Mutating a minibinder against a pentapeptide repeat protein

The starting design was a helical minibinder of 68 residues that lay against a mostly helical site on a pentapeptide repeat-containing protein from Aerosakkonema funiforme. All structures and outcomes here were computed predictions, unchecked by experiment.

Target sequence: MEALSYGEAGFDVLIRALDDPVPQVRDTACLLLQSRIAKITVLKKGVGIWNKWRASTIRLEGINVDLSSVNLSEFDLSGFNLSNANLIGANLSGANLSGANLSGANLSEANLTDADLTNANLTAACLWKAELYGAKLRQGTVLQQTTMPDGKVI

Starting binder: MSKLEKLLDEAFKQAKTPEEAVFKAFAVFLEFFEKYGGDEGSPEYEKALKEFKAANVGELFDKFLESQ

Modelled complex:
Amino acid sequence: MEALSYGEAGFDVLIRALDDPVPQVRDTACLLLQSRIAKITVLKKGVGIWNKWRASTIRLEGINVDLSSVNLSEFDLSGFNLSNANLIGANLSGANLSGANLSGANLSEANLTDADLTNANLTAACLWKAELYGAKLRQGTVLQQTTMPDGKVI
Amino acid sequence: MSKLEKLLDEAFKQAKTPEEAVFKAFAVFLEFFEKYGGDEGSPEYEKALKEFKAANVGELFDKFLESQ
């Protein structure tokens, strides 16, 4: 328990600052959370906090959501807003992505083996060379303008 | 390196903990907004935000965190 708090203490300040009434504080917090290390910490805090940061990134525009090559296997990412995220080569094996927004995401070469993509939005997402063996893609999953692992666009 | 990037880099080098680094970064940003920014949504505010986006703040913060 204590070891986990050493690496995360500054991030709690940033997360609280996303709700600060002073716009300069909110925007500063949003920009600092572009750190790859901080993003992983926010992601581990759950869908509510992650989507709060995502709303700030959309408002500010031009914010890079880089999760390339990150190990997210078996993570609960249900309902996460991962739109336009860079997930190239990410390990999402066994992850719960049910209801996630992956629109415009780059999932090229990602490992989605056994991932749950039910009700996920993959509009305009790129799955080129992604591994989909065992993934749940049928119920409610949106595949529109999506690049499939073989390179075909649906 | 921009003047803002140098100020942030110096602030991070002085920090001993991630929490201190965050507070030092806020101090740099708020002082910068006080001098050059305006009200939220103003052209001055947007110009200041553009400077911050160009400063690669996330990378500077990662560099500090990796040194810990």
């Amino acid at each position: 328990m204590e070891a986990l708090s050493y690496g995360e203490a500054g991030f709690d300040v940033l997360i609280r600052a996303l709700d600060d009434p002073v716009p300069q504080v909110r925007d500063t917090a949003c920009l600092l959370l572009q750190s790859r290390i901080a993003k992983i910490t926010v992601l581990k805090k759950g869908v509510g906090i992650w989507n709060k940061w995502r709303a700030s990134t959309i408002r500010l525009e031009g914010i890079n959501v880089d999760l390339s090559s990150v190990n997210l296997s078996e993570f609960d990412l249900s309902g996460f807003n991962l739109s336009n995220a860079n997930l190239i080569g990410a390990n999402l094996s066994g992850a719960n992505l049910s209801g996630a927004n992956l629109s415009g995401a780059n999932l090229s070469e990602a490992n989605l083996t056994d991932a749950d993509l039910t009700n996920a939005n993959l509009t305009a997402a790129c799955l080129w060379k992604a591994e989909l063996y065992g993934a749940k893609l049928r119920q409610g999953t949106v595949l529109q303008q999506t690049t499939m692992p073989d390179g075909k666009v649906i | 390196m921009s003047k803002l990037e140098k100020l942030l880099d110096e602030a991070f080098k002085q920090a001993k903990t991630p929490e201190e680094a965050v507070f030092k970064a806020f101090a740099v940003f708020l002082e910068f907004f006080e001098k050059y920014g305006g009200d939220e949504g103003s052209p001055e505010y947007e110009k200041a935000l553009k400077e911050f986006k160009a400063a690669n703040v996330g990378e500077l913060f990662d560099k500090f965190l990796e040194s810990q």

Binder helix 2 set V22, F23, A25, F26 and F29 against target G10, V13, L14, V25, T28 and L32. From helix 3, Y45 hydrogen-bonded to target P23 and D27, and K53 to the target backbone at L60 and E61. In helix 4, F61 and L65 rested on target F11, while D62 hydrogen-bonded to target S35, R36 and I37. Each mutant was made from, and compared with, the best design so far, called the reference.

1. The first mutant combined K to D at position 53 with D to E at position 62, and its effect on predicted binding was to reduce it greatly. Both original residues had hydrogen-bonded to the target backbone, and the mutant could not be placed reliably. Reversing one charge or lengthening the other side chain may have broken those bonds.

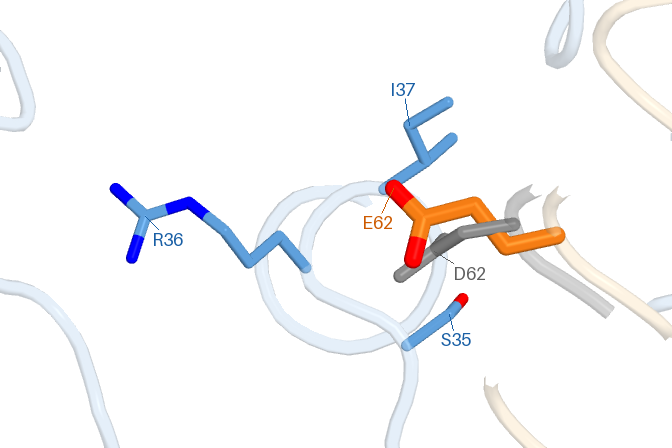
D to E at position 62 beside target S35, R36 and I37, with the old side chain gray, the new one orange and the target's residues blue. These views use one predicted model apiece and draw its polar contacts as dashes; only those that persist from model to model count as bonds in the text.

2. With L to Q at position 30 and F to M at position 61, predicted affinity stayed about level with the reference, which was kept. Q30 lost steady contact with target Q24. M61 still met target S35 but gave up F11 and L32, hydrophobic partners of the original ring.

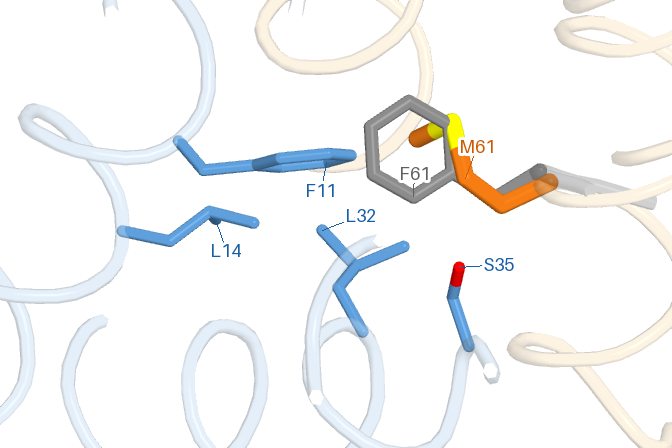
F to M at position 61, with target F11, L14, L32 and S35.

3. Y to I at position 45 and E to Y at position 66 were tried together; modelled binding dropped steeply. No dependable complex emerged. Isoleucine cannot reproduce the tyrosine's hydrogen bonds to target P23 and D27, whereas E66 had only grazed target I37, so position 45 was the likelier cause.

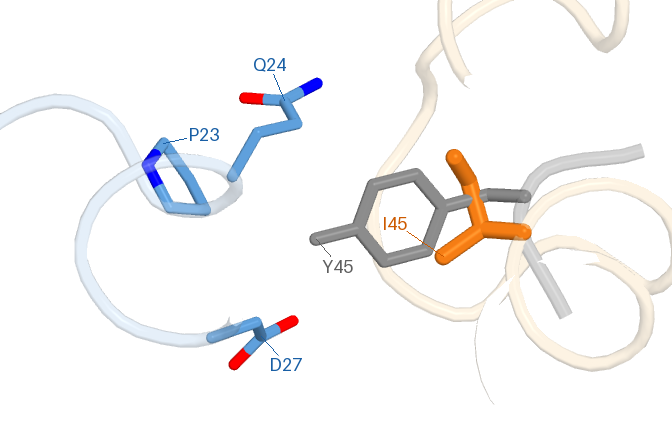
Y to I at position 45, with target P23, Q24 and D27.

4. What F to Y at position 29 and Y to E at position 45 did to predicted binding was reduce it. Y29 kept target T28 and added Q24 and D27, but E45 lost the tyrosine's hydrogen bonds, and binder E40 lost its salt bridge to target R26. A carboxylate near target D27 may also have been repelled.

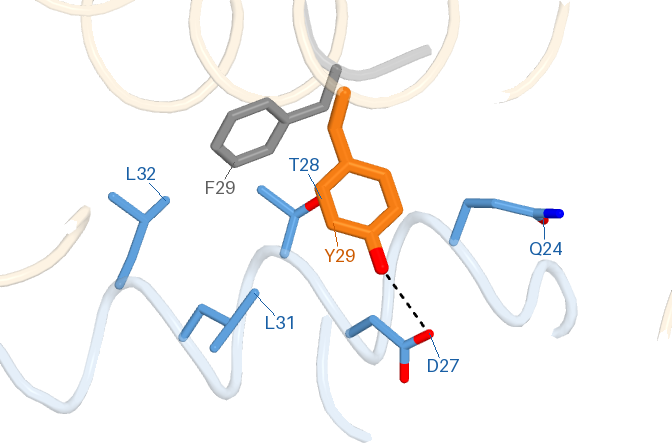
F to Y at position 29, with target Q24, D27 and T28.

5. With L to Q at position 30 alone, predicted affinity improved, and this mutant became the reference. Q30 only brushed target Q24, where leucine had packed; binder F61 gained target L14, and binder F52 lost target L31. An amide may suit this polar spot better. By comparison, methionine at position 61 had probably cancelled the benefit in mutant 2.

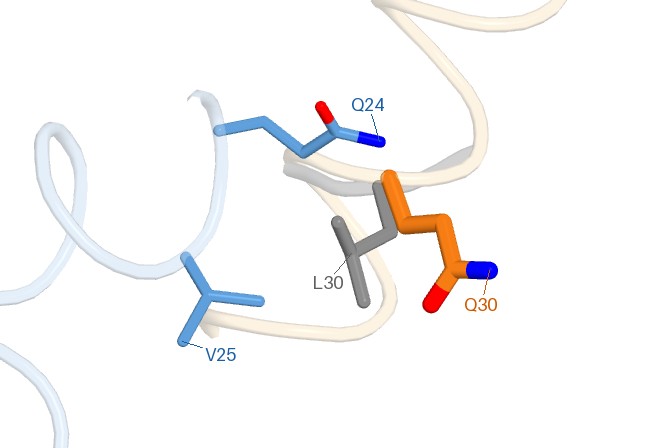
L to Q at position 30, with target Q24 and V25.

6. V to S at position 22 and F to L at position 26 were tried; computed binding dropped. S22 hydrogen-bonded to the backbone of target G10 and kept L14 but lost V13, while L26 retained target V25 and T28. Two smaller side chains, one polar, probably covered this hydrophobic patch less well.

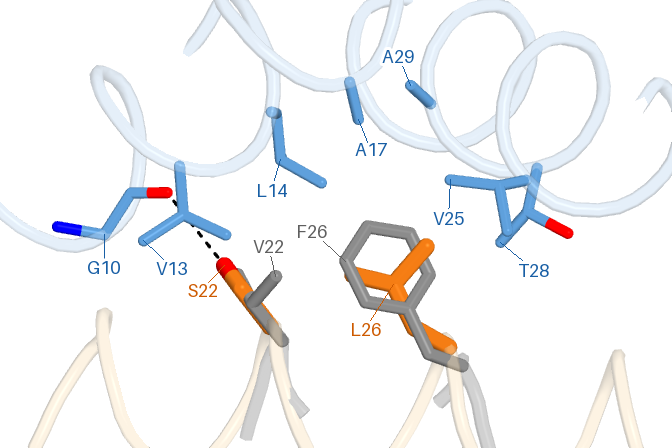
V to S at position 22 and F to L at position 26, with target G10, V13, L14, V25 and T28.

7. The effect of E to Q at position 40 with L to Q at position 65 was to reduce predicted binding sharply. How this mutant would sit was uncertain. One mutation removed the charge paired with target R26, and the other put a polar group where leucine had met target F11 and I37. Either could have been responsible.

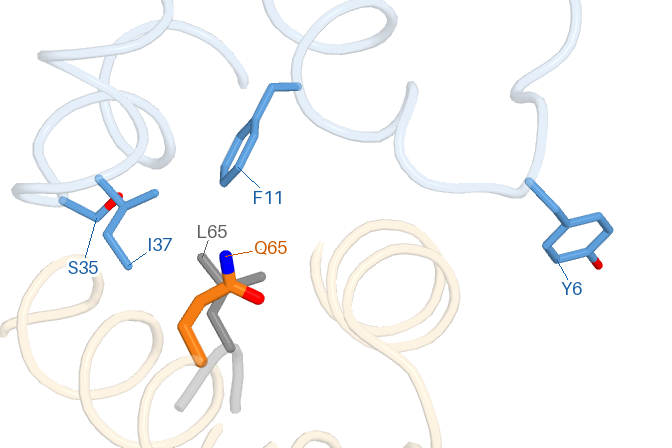
L to Q at position 65, with target Y6, F11, S35 and I37.

8. With F to E at position 26 and F to M at position 29, predicted affinity was greatly diminished. E26 kept target T28 but lost V25, and M29 merely skimmed target Q24 and T28. Removing both rings while bringing a charge to a largely nonpolar surface was a plausible cause.

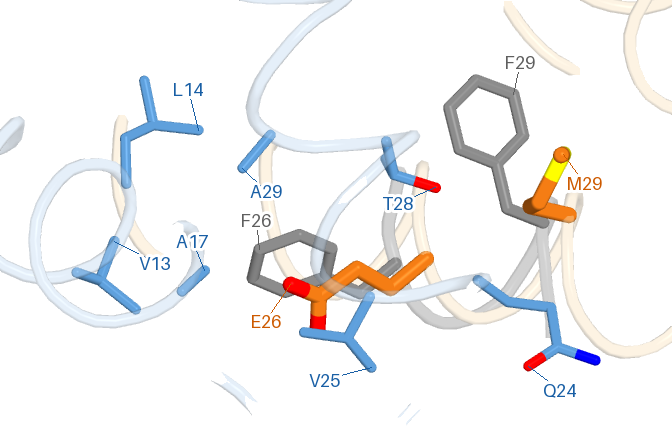
F to E at position 26 and F to M at position 29, with target L14, Q24, V25 and T28.

9. A to P at position 25 and F to I at position 33 were tried; modelled binding fell. P25 still met target L32, but I33 no longer held target Q24, and binder F29 lost target T28. Proline, lacking a backbone amide hydrogen, may have disturbed helix 2, although neither mutation was examined alone.

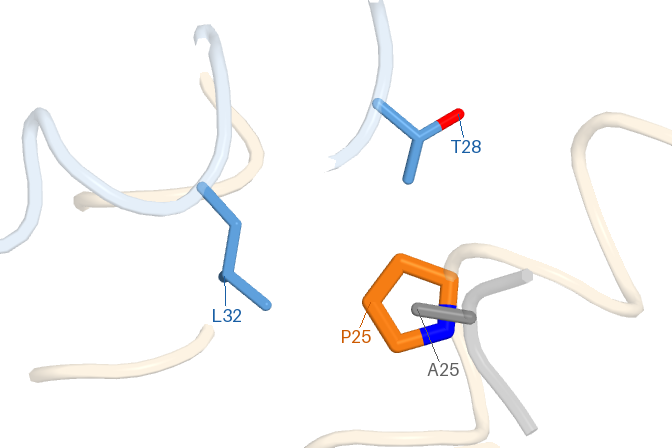
A to P at position 25, with target T28 and L32.

10. What Y to F at position 45 did to predicted binding was reduce it severely. The tyrosine had hydrogen-bonded to target D27 and the backbone of P23 and Q24, and the mutant found no convincing placement. Since only the hydroxyl was removed, its bonds appeared central to positioning the binder.

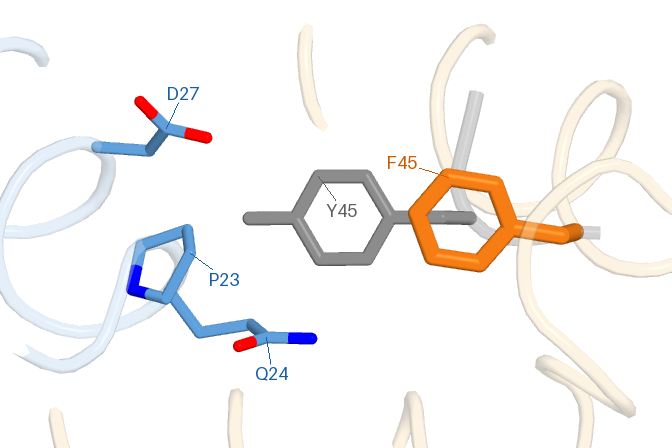
Y to F at position 45, with target P23, Q24 and D27.

11. With L to M at position 65, predicted affinity fell far below that of the reference. Methionine met target F11 and I37 just as leucine had; elsewhere, binder F61 lost target L14 and binder V57 gained target L31. These small shifts did not explain so large a loss.

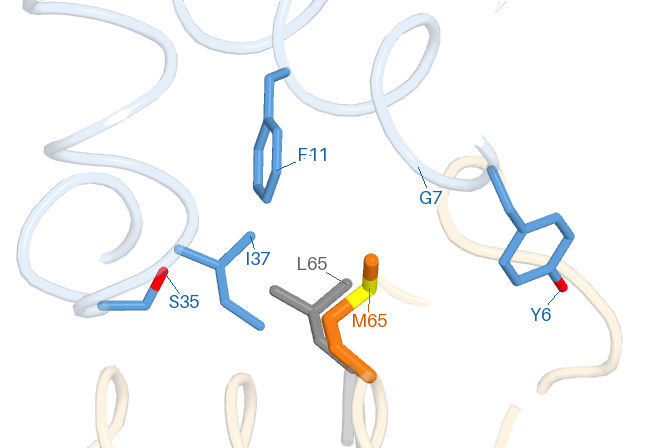
L to M at position 65, with target Y6, F11 and I37.

12. F to H at position 61 was tried; computed binding dropped. Phenylalanine had lain against target F11, L14, L32 and S35, and histidine kept only S35. As with methionine earlier, the hydrophobic contacts disappeared, suggesting that this pocket preferred a large nonpolar ring.

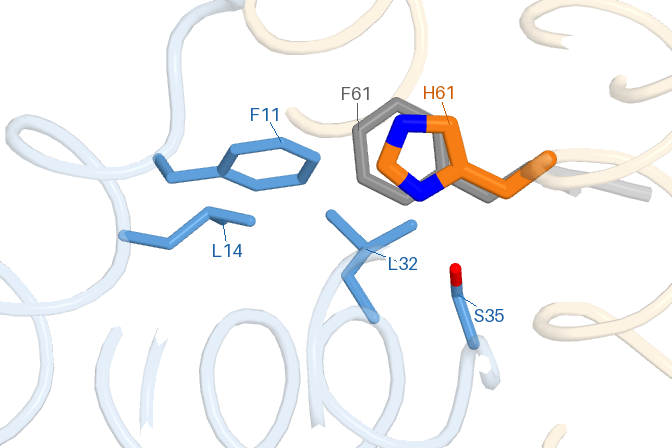
F to H at position 61, with target F11, L14, L32 and S35.

13. The effect of E to S at position 19 was to reduce predicted binding. Glutamate had only lightly touched target A9, G10 and V13, whereas serine hydrogen-bonded to the backbone of G10. The contacts did not account for the decline, but they showed that an added hydrogen bond need not help.

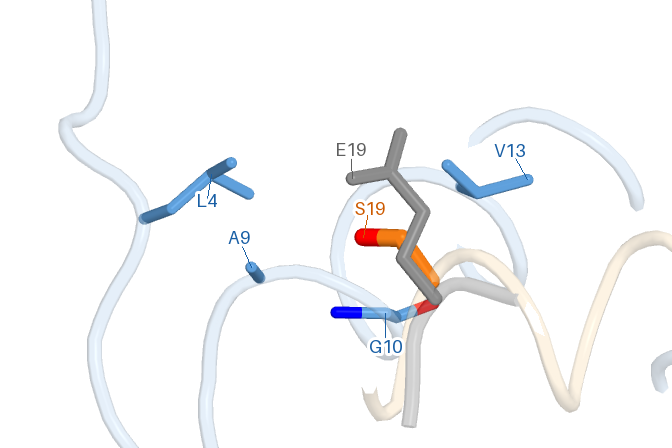
E to S at position 19, with target A9, G10 and V13.

14. With Y to N at position 45 and G to Q at position 58, predicted affinity was much diminished. The complex had no reliable arrangement. Asparagine was probably too short to make the tyrosine's bonds, and glutamine may have crowded target L31, L32, Q34 and S35, which lay close to the glycine.

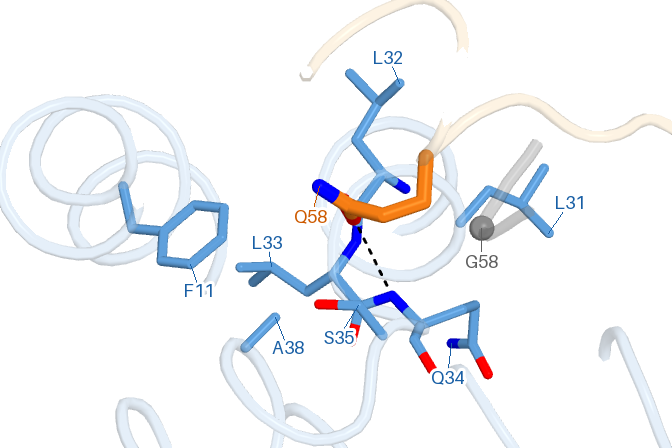
G to Q at position 58, with target L31, L32, Q34 and S35.

15. P to I at position 18 and F to Y at position 33 were tried; modelled binding rose, and both joined Q30 in the reference. Proline had touched target Y6, whereas isoleucine lay across G7, G10 and F11. Y33 kept the contact with target Q24. The glycines may have left room for a branched hydrophobic side chain, but neither mutation could be credited alone.

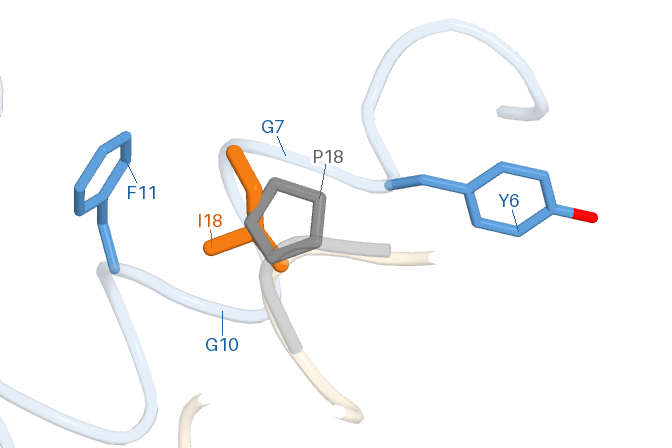
P to I at position 18, with target Y6, G7, G10 and F11.

16. What E to D at position 19 and F to L at position 29 did to predicted binding was reduce it greatly. D19, like serine before it, bonded to the backbone of target G10, and L29 kept target T28. However, binder I18 lost target F11, and binder V22 and F26 lost target V13, suggesting that helix 2 had shifted.

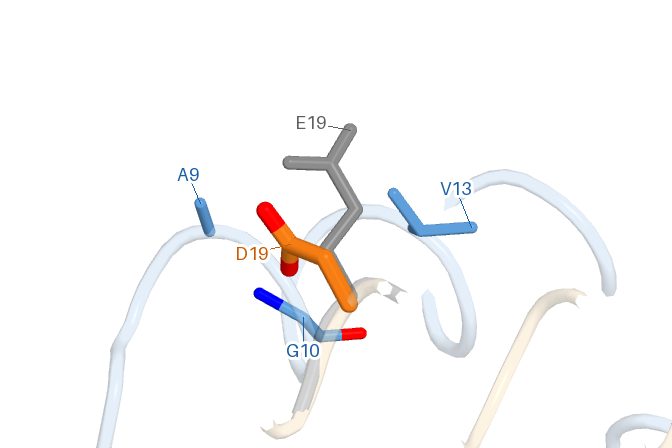
E to D at position 19, with target A9, G10 and V13.

17. With F to M at position 32 and K to A at position 35, predicted affinity improved, and both were kept. Neither helix 2 position made lasting contact with the target, before or after. Elsewhere, gains included binder E19 on target V13 and binder V22 on target L32, while binder F26 lost target V13 and A17 and binder E40 lost its salt bridge. The benefit was presumably indirect.

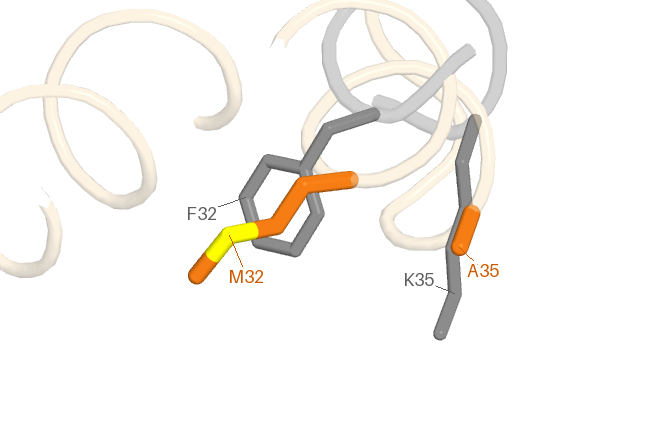
F to M at position 32 and K to A at position 35, with no target residue near enough to be drawn.

Mutant 17 was the best design overall, with a confidently modelled interface and predicted binding far better than at the start. It carried P to I at position 18, L to Q at position 30, F to M at position 32, F to Y at position 33 and K to A at position 35.

Final binder: MSKLEKLLDEAFKQAKTIEEAVFKAFAVFQEMYEAYGGDEGSPEYEKALKEFKAANVGELFDKFLESQ

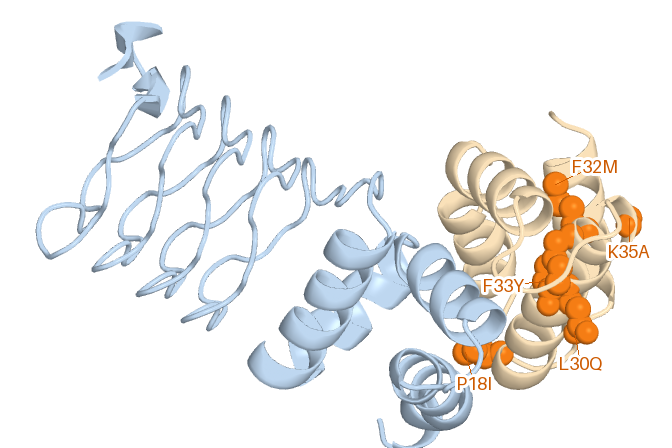
The final complex, with the target pale blue, the binder pale orange and side chains that differ from the start as orange spheres.

The predictions favored a hydrophobic binder face held by precisely placed polar groups. The clearest requirement was tyrosine at position 45, bonded to target D27 and the backbone of P23 and Q24. Phenylalanine at 61 and leucine at 65 suited the surface formed by target F11, L14, L32 and I37, and glutamate was preferred at 19. Paired mutations gave less certain support for isoleucine at 18, valine at 22, aromatic rings at 26, 29 and 33, and the backbone-binding K53 and D62. Gains came around the edges of this core, including glutamine at 30 and the pair of M32 and A35.

The predictions argued against losing the hydroxyl at binder position 45, shortening the side chain at 19, and putting polar residues, or even methionine, in place of the central hydrophobic ones. More tentatively, they also disfavored proline at 25 and a larger residue in place of glycine at 58.